Engineer: The target is mitochondrial 5-demethoxyubiquinone hydroxylase from Aphidinae, possibly just one domain of it: MVVQKMTSSRIIFQRGLHGANKKLDSLIRVNHAGELGADRIYAGQMAVLGNSSVGPKIKHMWEQEKVHRNKFEQLITQNRVRPSLLFPLWHCAGYVLGAGTALMGPKAAMACTVAVETVIVEHYNDQLRDLMDDPEADKELLETIKKFRDEEQEHHDCGIDHGAEQAPFYDALTKVIKTGCKVAIEVAKRV

The starting design is a 64-residue minibinder: MDDPFDPDSPVGRAARRLRRALRRGDAALPLVDDLLDALIDSGGLDDPVRTAYVRYLERAYRAQ

Co-folded model of the target and the binder:
Amino acid sequence: MVVQKMTSSRIIFQRGLHGANKKLDSLIRVNHAGELGADRIYAGQMAVLGNSSVGPKIKHMWEQEKVHRNKFEQLITQNRVRPSLLFPLWHCAGYVLGAGTALMGPKAAMACTVAVETVIVEHYNDQLRDLMDDPEADKELLETIKKFRDEEQEHHDCGIDHGAEQAPFYDALTKVIKTGCKVAIEVAKRV
Amino acid sequence: MDDPFDPDSPVGRAARRLRRALRRGDAALPLVDDLLDALIDSGGLDDPVRTAYVRYLERAYRAQ
């Protein structure tokens, strides 16, 4: 029987953490890991390109990722979700990827952004579709994920507008980054 | 048969575009996502609405 007909979804989420809400726990854990990774990517890009002409754009996107990351950290606390065991890996890998592609030039940094945001946007779209069939997913969660998806799409479009597609080895570079992001998401769903 | 969507609303218009694509065998999944966005923006996410959306999503998957 679906208990979701209760009037207080927040109480149900808190009490259901004993395994009945494994989908919600995994969603929060994965999204936190992804937003942490994005925060670190932009931090690495800022370390290299902060004083360049694209620096203000990178900083704007980084500030939005901080808001996304903070939201999922709040959800971790509120729902008592275990953060990813690979937190240090995501922290380090994001920074290295961001700084590394920025060292290849601003167009490569923008290609990195485009690749990462493409994967994140599709990941959020998949989640939105799944949440519509989940009676425990409330409206606030759906609105949050849609808002963040829309902002990630704006980051993608910003990267395109700032020369991502003219990056050296663009097709190979973005394919490698996208594949790595997809693997990271699958790993984060499990650990 | 009866959609719970107001035909004169953004949700109703999105559902109509999706129904047309499904009848023609056109790519429907982007239009299912458009319907989802309109539903979230409208705020009306009660059980009949969610059920209708899930049925459209299943039809779109079968059509691809």

How does it sit?

Analyst: Every structure and outcome here comes from a prediction, and none is confirmed by experiment. Along the binder's second helix, Leu29 and Asp33 meet target Arg129, Leu36 lies against target Leu128 and Met132, and Ile40 against target Leu142, Glu143 and Lys146. Binder Asp37 and Asp41 form salt bridges with target Arg149 and Lys146, respectively. The following loop contributes Leu45, and the third helix adds Arg50, Tyr53, Val54 and Leu57.

Engineer: What does the binder swap p.Asp33Leu do in the second helix?

Analyst: The modelled interface deteriorates sharply. Aspartate forms a salt bridge with target Arg129, and with leucine the binder has no reliable placement. Leucine is similar in size but uncharged, so the missing charge pair is the likely cause.

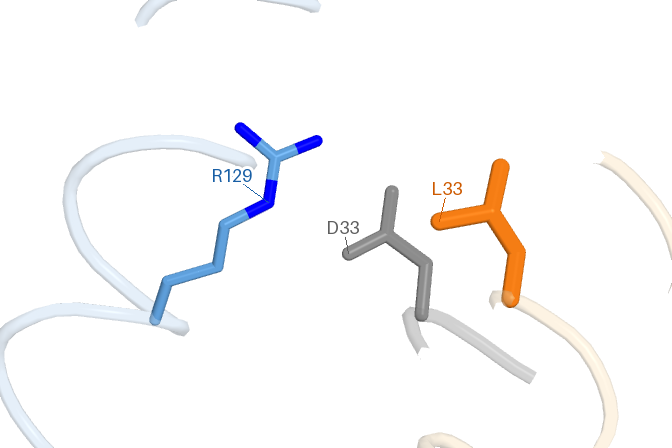
The swap p.Asp33Leu is laid onto the starting pose, with the old side chain gray, the new one orange and target Arg129 blue. In every panel, a dashed line is a polar contact in that particular model; some don't hold up in repeat predictions, and the text doesn't count them.

Engineer: And p.Leu29Trp, a turn earlier?

Analyst: It comes out far behind the start in the prediction. Leucine rests against target Arg129, whereas the variant finds no dependable pose. The large indole ring may not fit that space.

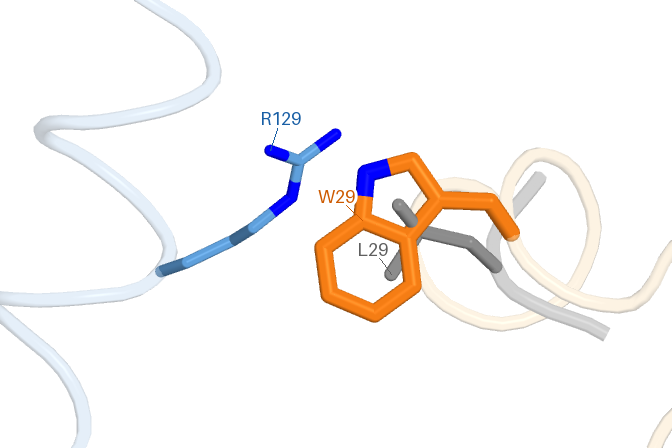
Here p.Leu29Trp is overlaid on the starting pose beside target Arg129.

Engineer: How about p.Arg50Glu in the third helix?

Analyst: This is predicted to weaken binding greatly. Arginine hydrogen-bonds to the backbone of target Leu131, Asp134 and Ala137. Glutamate cannot donate to backbone carbonyls, which may be why the variant's position becomes uncertain.

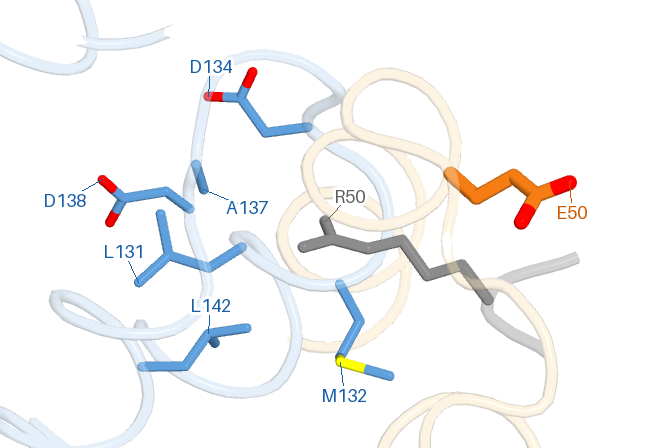
On the starting pose, p.Arg50Glu appears with target Leu131, Asp134 and Ala137.

Engineer: What happens in the loop with p.Leu45Glu?

Analyst: It underperforms badly in silico. Leucine nestles against target Met132 and Lys139, and with glutamate no convincing complex forms. Although a lysine is nearby, putting a carboxylate into a greasy contact probably costs more than a charge pair could repay.

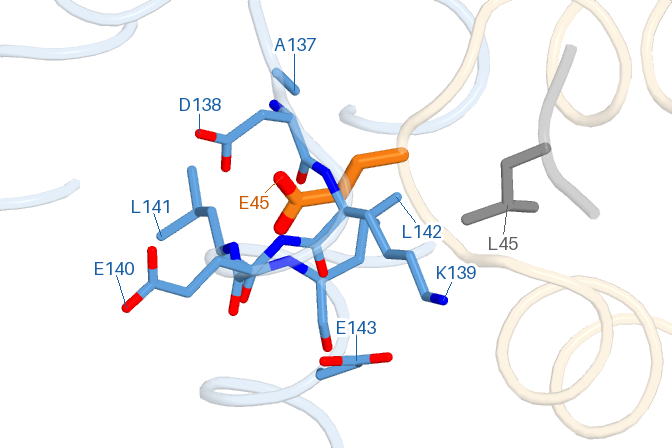
Target Lys139, Leu142 and Glu143 accompany p.Leu45Glu, superimposed on the starting pose.

Engineer: Back in the second helix, how does p.Ile40Phe fare?

Analyst: The variant is expected to be a much weaker binder. Isoleucine fits against target Leu142, Glu143 and Lys146, while phenylalanine leaves the docking unresolved. Both are hydrophobic, which suggests that size and shape matter here.

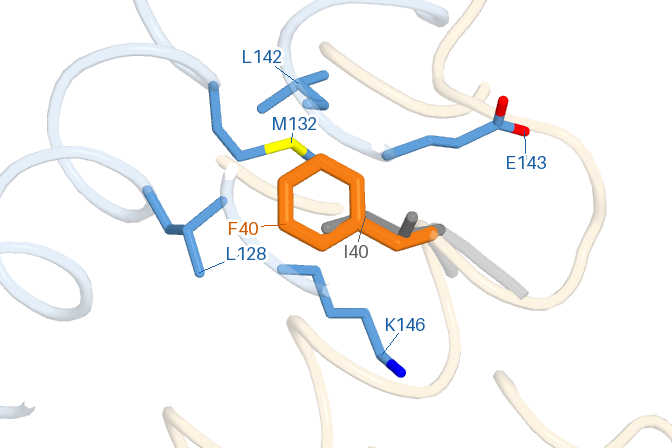
The overlay places p.Ile40Phe on the starting pose near target Leu142, Glu143 and Lys146.

Engineer: What about another loop swap, p.Leu45Gln?

Analyst: That step falls far behind in the prediction. Leucine's contacts with target Met132 and Lys139 give way to an unsettled pose. Glutamine is neutral, so negative charge alone seems not to explain the glutamate result; both swaps remove a hydrophobic side chain.

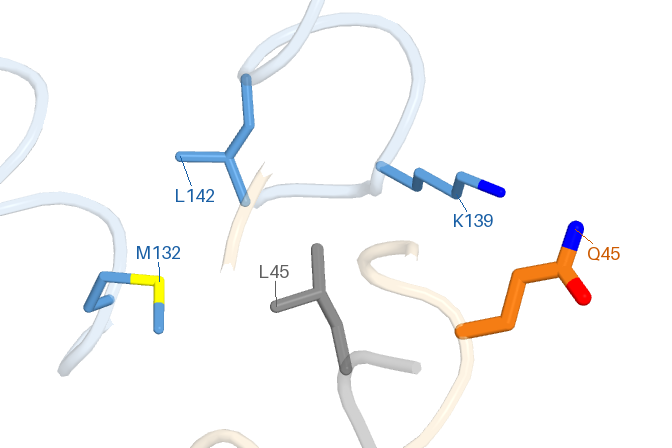
The swap p.Leu45Gln is drawn on the starting pose with target Met132, Lys139 and Leu142.

Engineer: And p.Leu36Ile, in the second helix?

Analyst: The modelled interface improves greatly, and this becomes the current lead. Isoleucine keeps leucine's contacts with target Leu128 and Met132 and adds Arg129. The pose shifts too: binder Val32 reaches target Arg129, and binder Asp33 meets target Asn125.

There are apparent costs. Binder Asp37 approaches the like-charged target Asp150, binder Ile40 leaves target Leu142, and binder Arg50 loses its bonds to the backbone of target Leu131 and Asp134. Isoleucine branches closer to the backbone than leucine, and may seat the helix better overall.

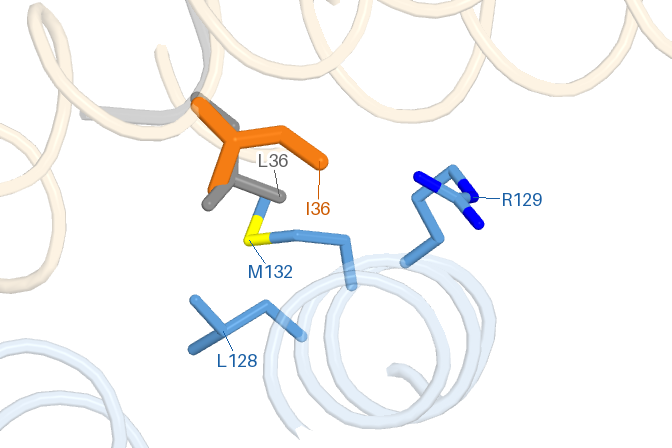
A close-up shows p.Leu36Ile with target Leu128, Arg129 and Met132.

Engineer: With that carried forward, what does p.Ile40Asn do?

Analyst: It is predicted to weaken binding severely. In the shifted pose, isoleucine leans on target Glu143 and Lys146; the asparagine variant cannot be placed with confidence. A short polar amide is probably a poor partner for the carbon stems of those side chains.

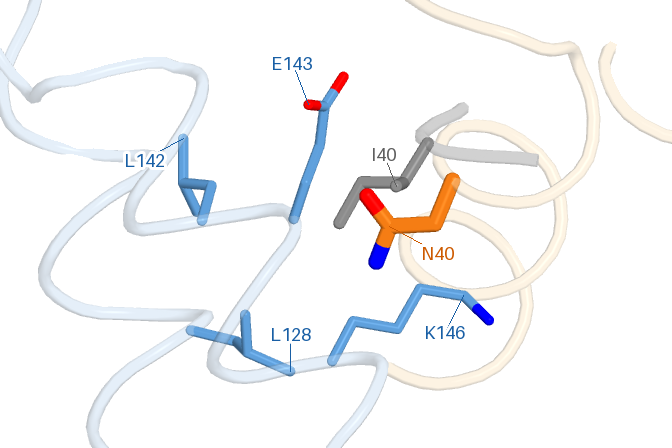
Laid onto the lead's pose, p.Ile40Asn is seen with target Glu143 and Lys146.

Engineer: How does p.Val32Leu, in the same helix, compare?

Analyst: It outperforms the current lead in silico and is kept. Both side chains touch target Arg129, but the longer leucine may fill the space more fully. Elsewhere, binder Glu58 gains contact with that arginine, while binder Arg62 loses a salt bridge to target Asp133.

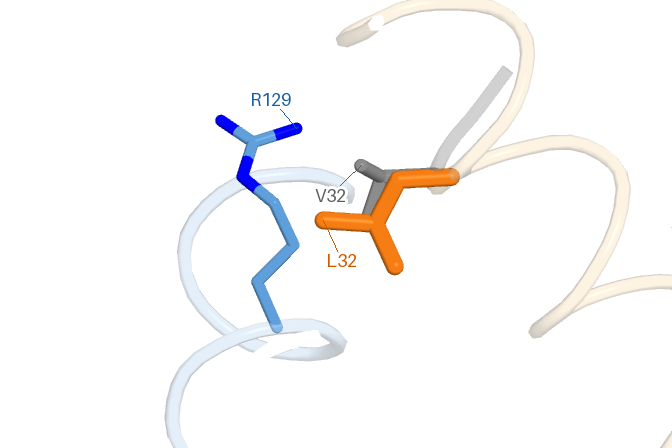
The swap p.Val32Leu is shown beside target Arg129.

Engineer: What comes of p.Glu58Lys in the third helix?

Analyst: It comes out behind in the prediction. Lysine retains glutamate's contact with target Arg129 and adds packing and a salt bridge with target Asp133. However, binder Arg59 loses its own salt bridge and backbone hydrogen bond to that aspartate, and binder Asp37 loses a bridge to target Lys146. The lysine may simply displace a better partner.

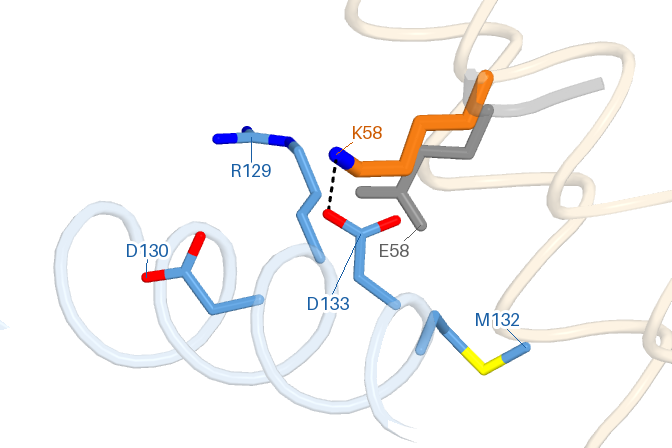
Target Arg129, Asp130, Met132 and Asp133 are drawn around p.Glu58Lys.

Engineer: And p.Asp37Glu in the second helix?

Analyst: The modelled interface deteriorates drastically. Aspartate bridges to target Lys146 and Arg149, close to target Asp150, whereas glutamate yields no trustworthy pose. The charge is unchanged, so the extra length probably puts the carboxylate in a less suitable spot.

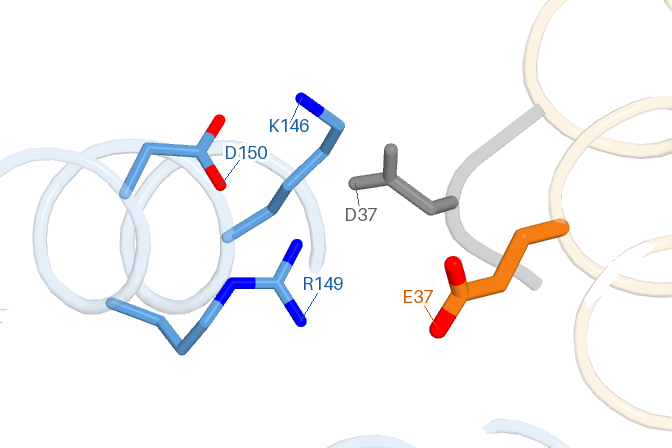
Here p.Asp37Glu is superimposed on the lead's pose with target Lys146, Arg149 and Asp150.

Engineer: What does p.Arg55Tyr do in the third helix?

Analyst: A much weaker binder is expected. Arginine hydrogen-bonds to the backbone of target Met132 and lies along target Asp133 and Pro135, where the target helix gives way to a loop. With tyrosine, the arrangement is uncertain. Exposed carbonyls at a helix end plausibly favor a flexible, positive donor over a rigid ring.

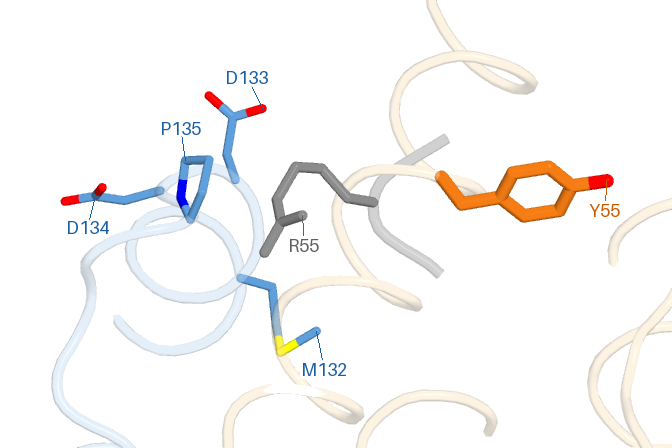
The lead's pose carries an overlay of p.Arg55Tyr near target Met132, Asp133 and Pro135.

Engineer: A turn further along, what about p.Arg59Tyr?

Analyst: This step underperforms in silico. Arginine engages target Asp133 through both a salt bridge and a backbone hydrogen bond, while tyrosine makes no consistent contact with the target. Losing those interactions likely accounts for the drop.

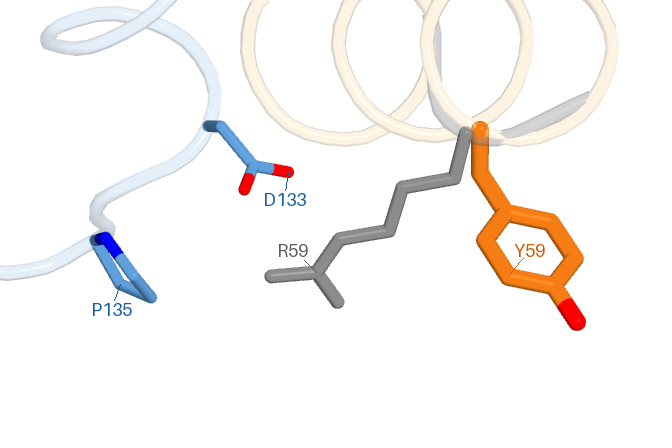
The close-up shows p.Arg59Tyr with target Asp133 and Pro135.

Engineer: How does p.Glu58Leu fare next door?

Analyst: It is predicted to strengthen binding and joins the current lead. Glutamate touches target Arg129; leucine touches both that residue and target Asp133. Binder Arg62 regains its bridge to target Asp133, although binder Asp37 loses its bridge to target Lys146. A neutral side chain may suit this spot because it neither repels the target aspartate, as glutamate could, nor competes for it, as lysine seems to.

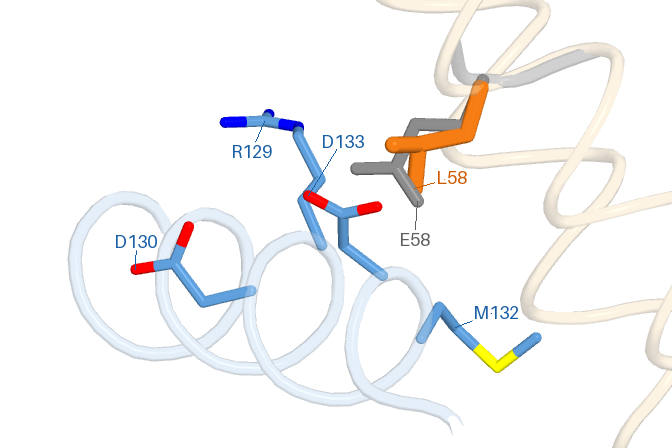
The swap p.Glu58Leu appears among target Arg129, Asp130, Met132 and Asp133.

Engineer: On that background, what is the effect of p.Arg55Phe?

Analyst: The prediction puts it far behind. Arginine still bonds to the backbone of target Met132 and rests on target Asp133 and Pro135, but the phenylalanine variant has no well-defined placement. Its ring offers neither charge nor a hydrogen-bond donor, consistent with a need for arginine's chemistry.

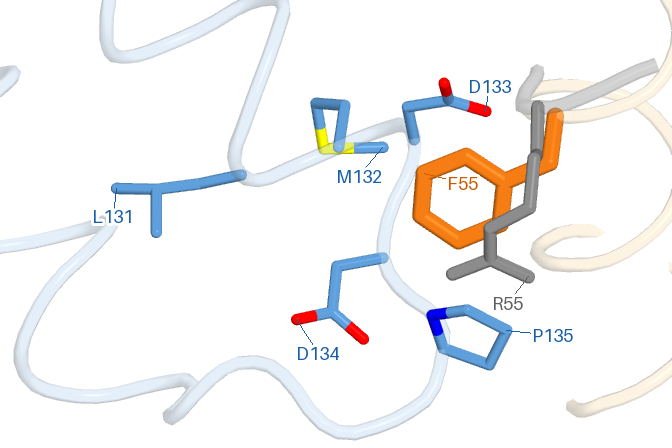
Overlaid on the lead's pose, p.Arg55Phe sits by target Met132, Asp133 and Pro135.

Engineer: And p.Ile40Glu in the second helix?

Analyst: It underperforms heavily in silico. Isoleucine now contacts only target Lys146, and glutamate, despite its complementary charge, gives no reliable complex. Together with phenylalanine and asparagine, this points to a preference for a compact aliphatic side chain.

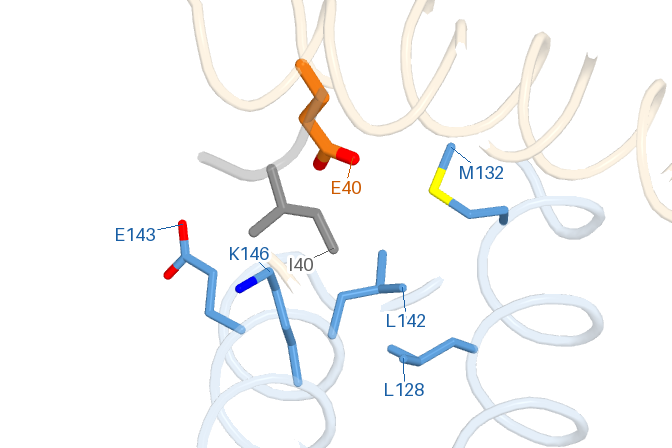
Target Leu142, Glu143 and Lys146 are shown with p.Ile40Glu on the lead's pose.

Engineer: What does p.Arg55Tyr do now that the binder carries Leu58?

Analyst: Again the modelled interface deteriorates steeply. This time there is a pose, but tyrosine only grazes target Met132, in place of arginine's backbone bond there and its contacts with target Asp133 and Pro135. Binder Leu58 also leaves target Arg129, and binder Arg59 loses its hydrogen bond and salt bridge to target Asp133. Binder Arg55 thus appears to help hold its neighbors in place.

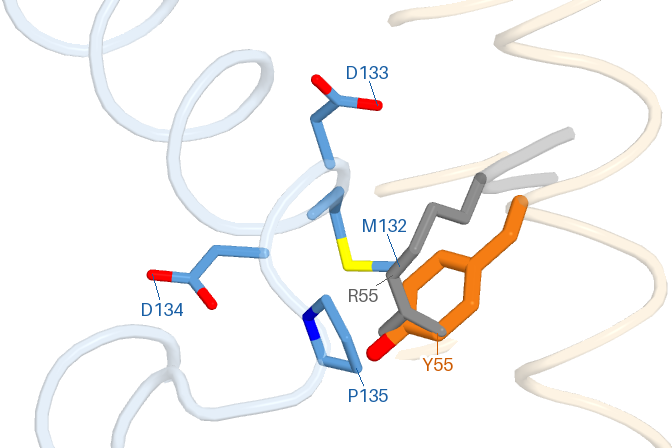
This view shows p.Arg55Tyr with target Met132, Asp133, Asp134 and Pro135.

Engineer: What about p.Leu45Arg in the loop?

Analyst: It is expected to be a weaker binder than the current lead. Leucine touches target Met132, Lys139 and Leu142. Arginine keeps the latter two and hydrogen-bonds to the backbone of target Leu131 and Asp134, while binder Ile40 regains target Leu142. Those gains apparently do not repay the lost hydrophobic contact with target Met132.

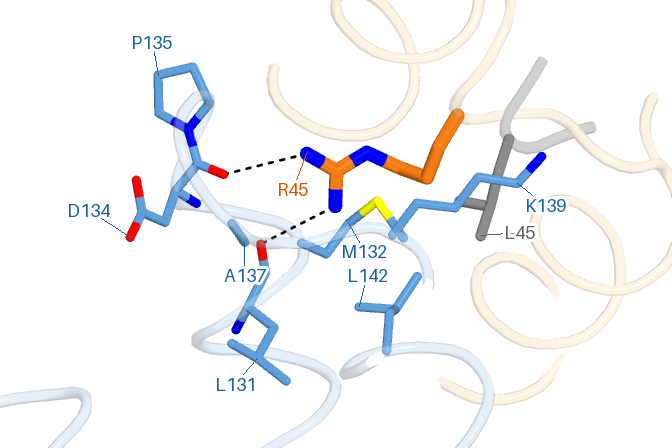
The swap p.Leu45Arg is pictured with target Leu131, Met132, Asp134, Lys139 and Leu142.

Engineer: Which design ranks highest overall?

Analyst: The one carrying p.Val32Leu/p.Leu36Ile/p.Glu58Leu, which comes out far ahead of the start in the prediction and has a confidently modelled interface. Its sequence is: MDDPFDPDSPVGRAARRLRRALRRGDAALPLLDDLIDALIDSGGLDDPVRTAYVRYLLRAYRAQ

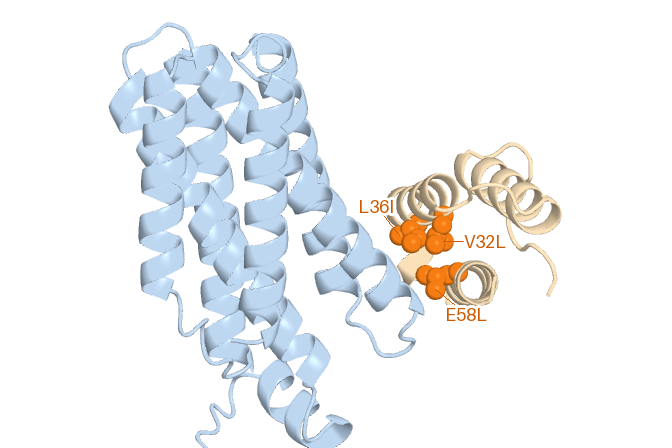
The whole final complex shows the target in pale blue and the binder in pale orange, with side chains that differ from the start as orange spheres.

Engineer: So what does this target want from a binder?

Analyst: The predictions favor aliphatic side chains around target Arg129 and Met132. Binder Leu29, Leu32, Ile36 and Leu58 meet the arginine, while binder Ile36, Leu39, Leu45 and Val54 cover the methionine. Binder Ile40 extends that surface to target Lys146.

Around this core, they favor matched charges. Binder Asp33, Asp37, Asp41 and Asp46 pair with target Arg129, Arg149, Lys146 and Lys139, respectively. On the third helix, binder Arg55 bonds to the backbone of target Met132, binder Arg59 holds target Asp133, and binder Arg62 bridges target Asp130 and Asp133.

On the binder, the predictions argue against the aromatic rings tried at 29, 40, 55 and 59, polar or charged replacements at 40 and 45, and either charge tried at 58. They also disfavor removing the acid at 33, lengthening it at 37 and, in the starting pose, reversing the charge at 50. A new salt bridge or hydrogen bond is best judged alongside the contacts it displaces.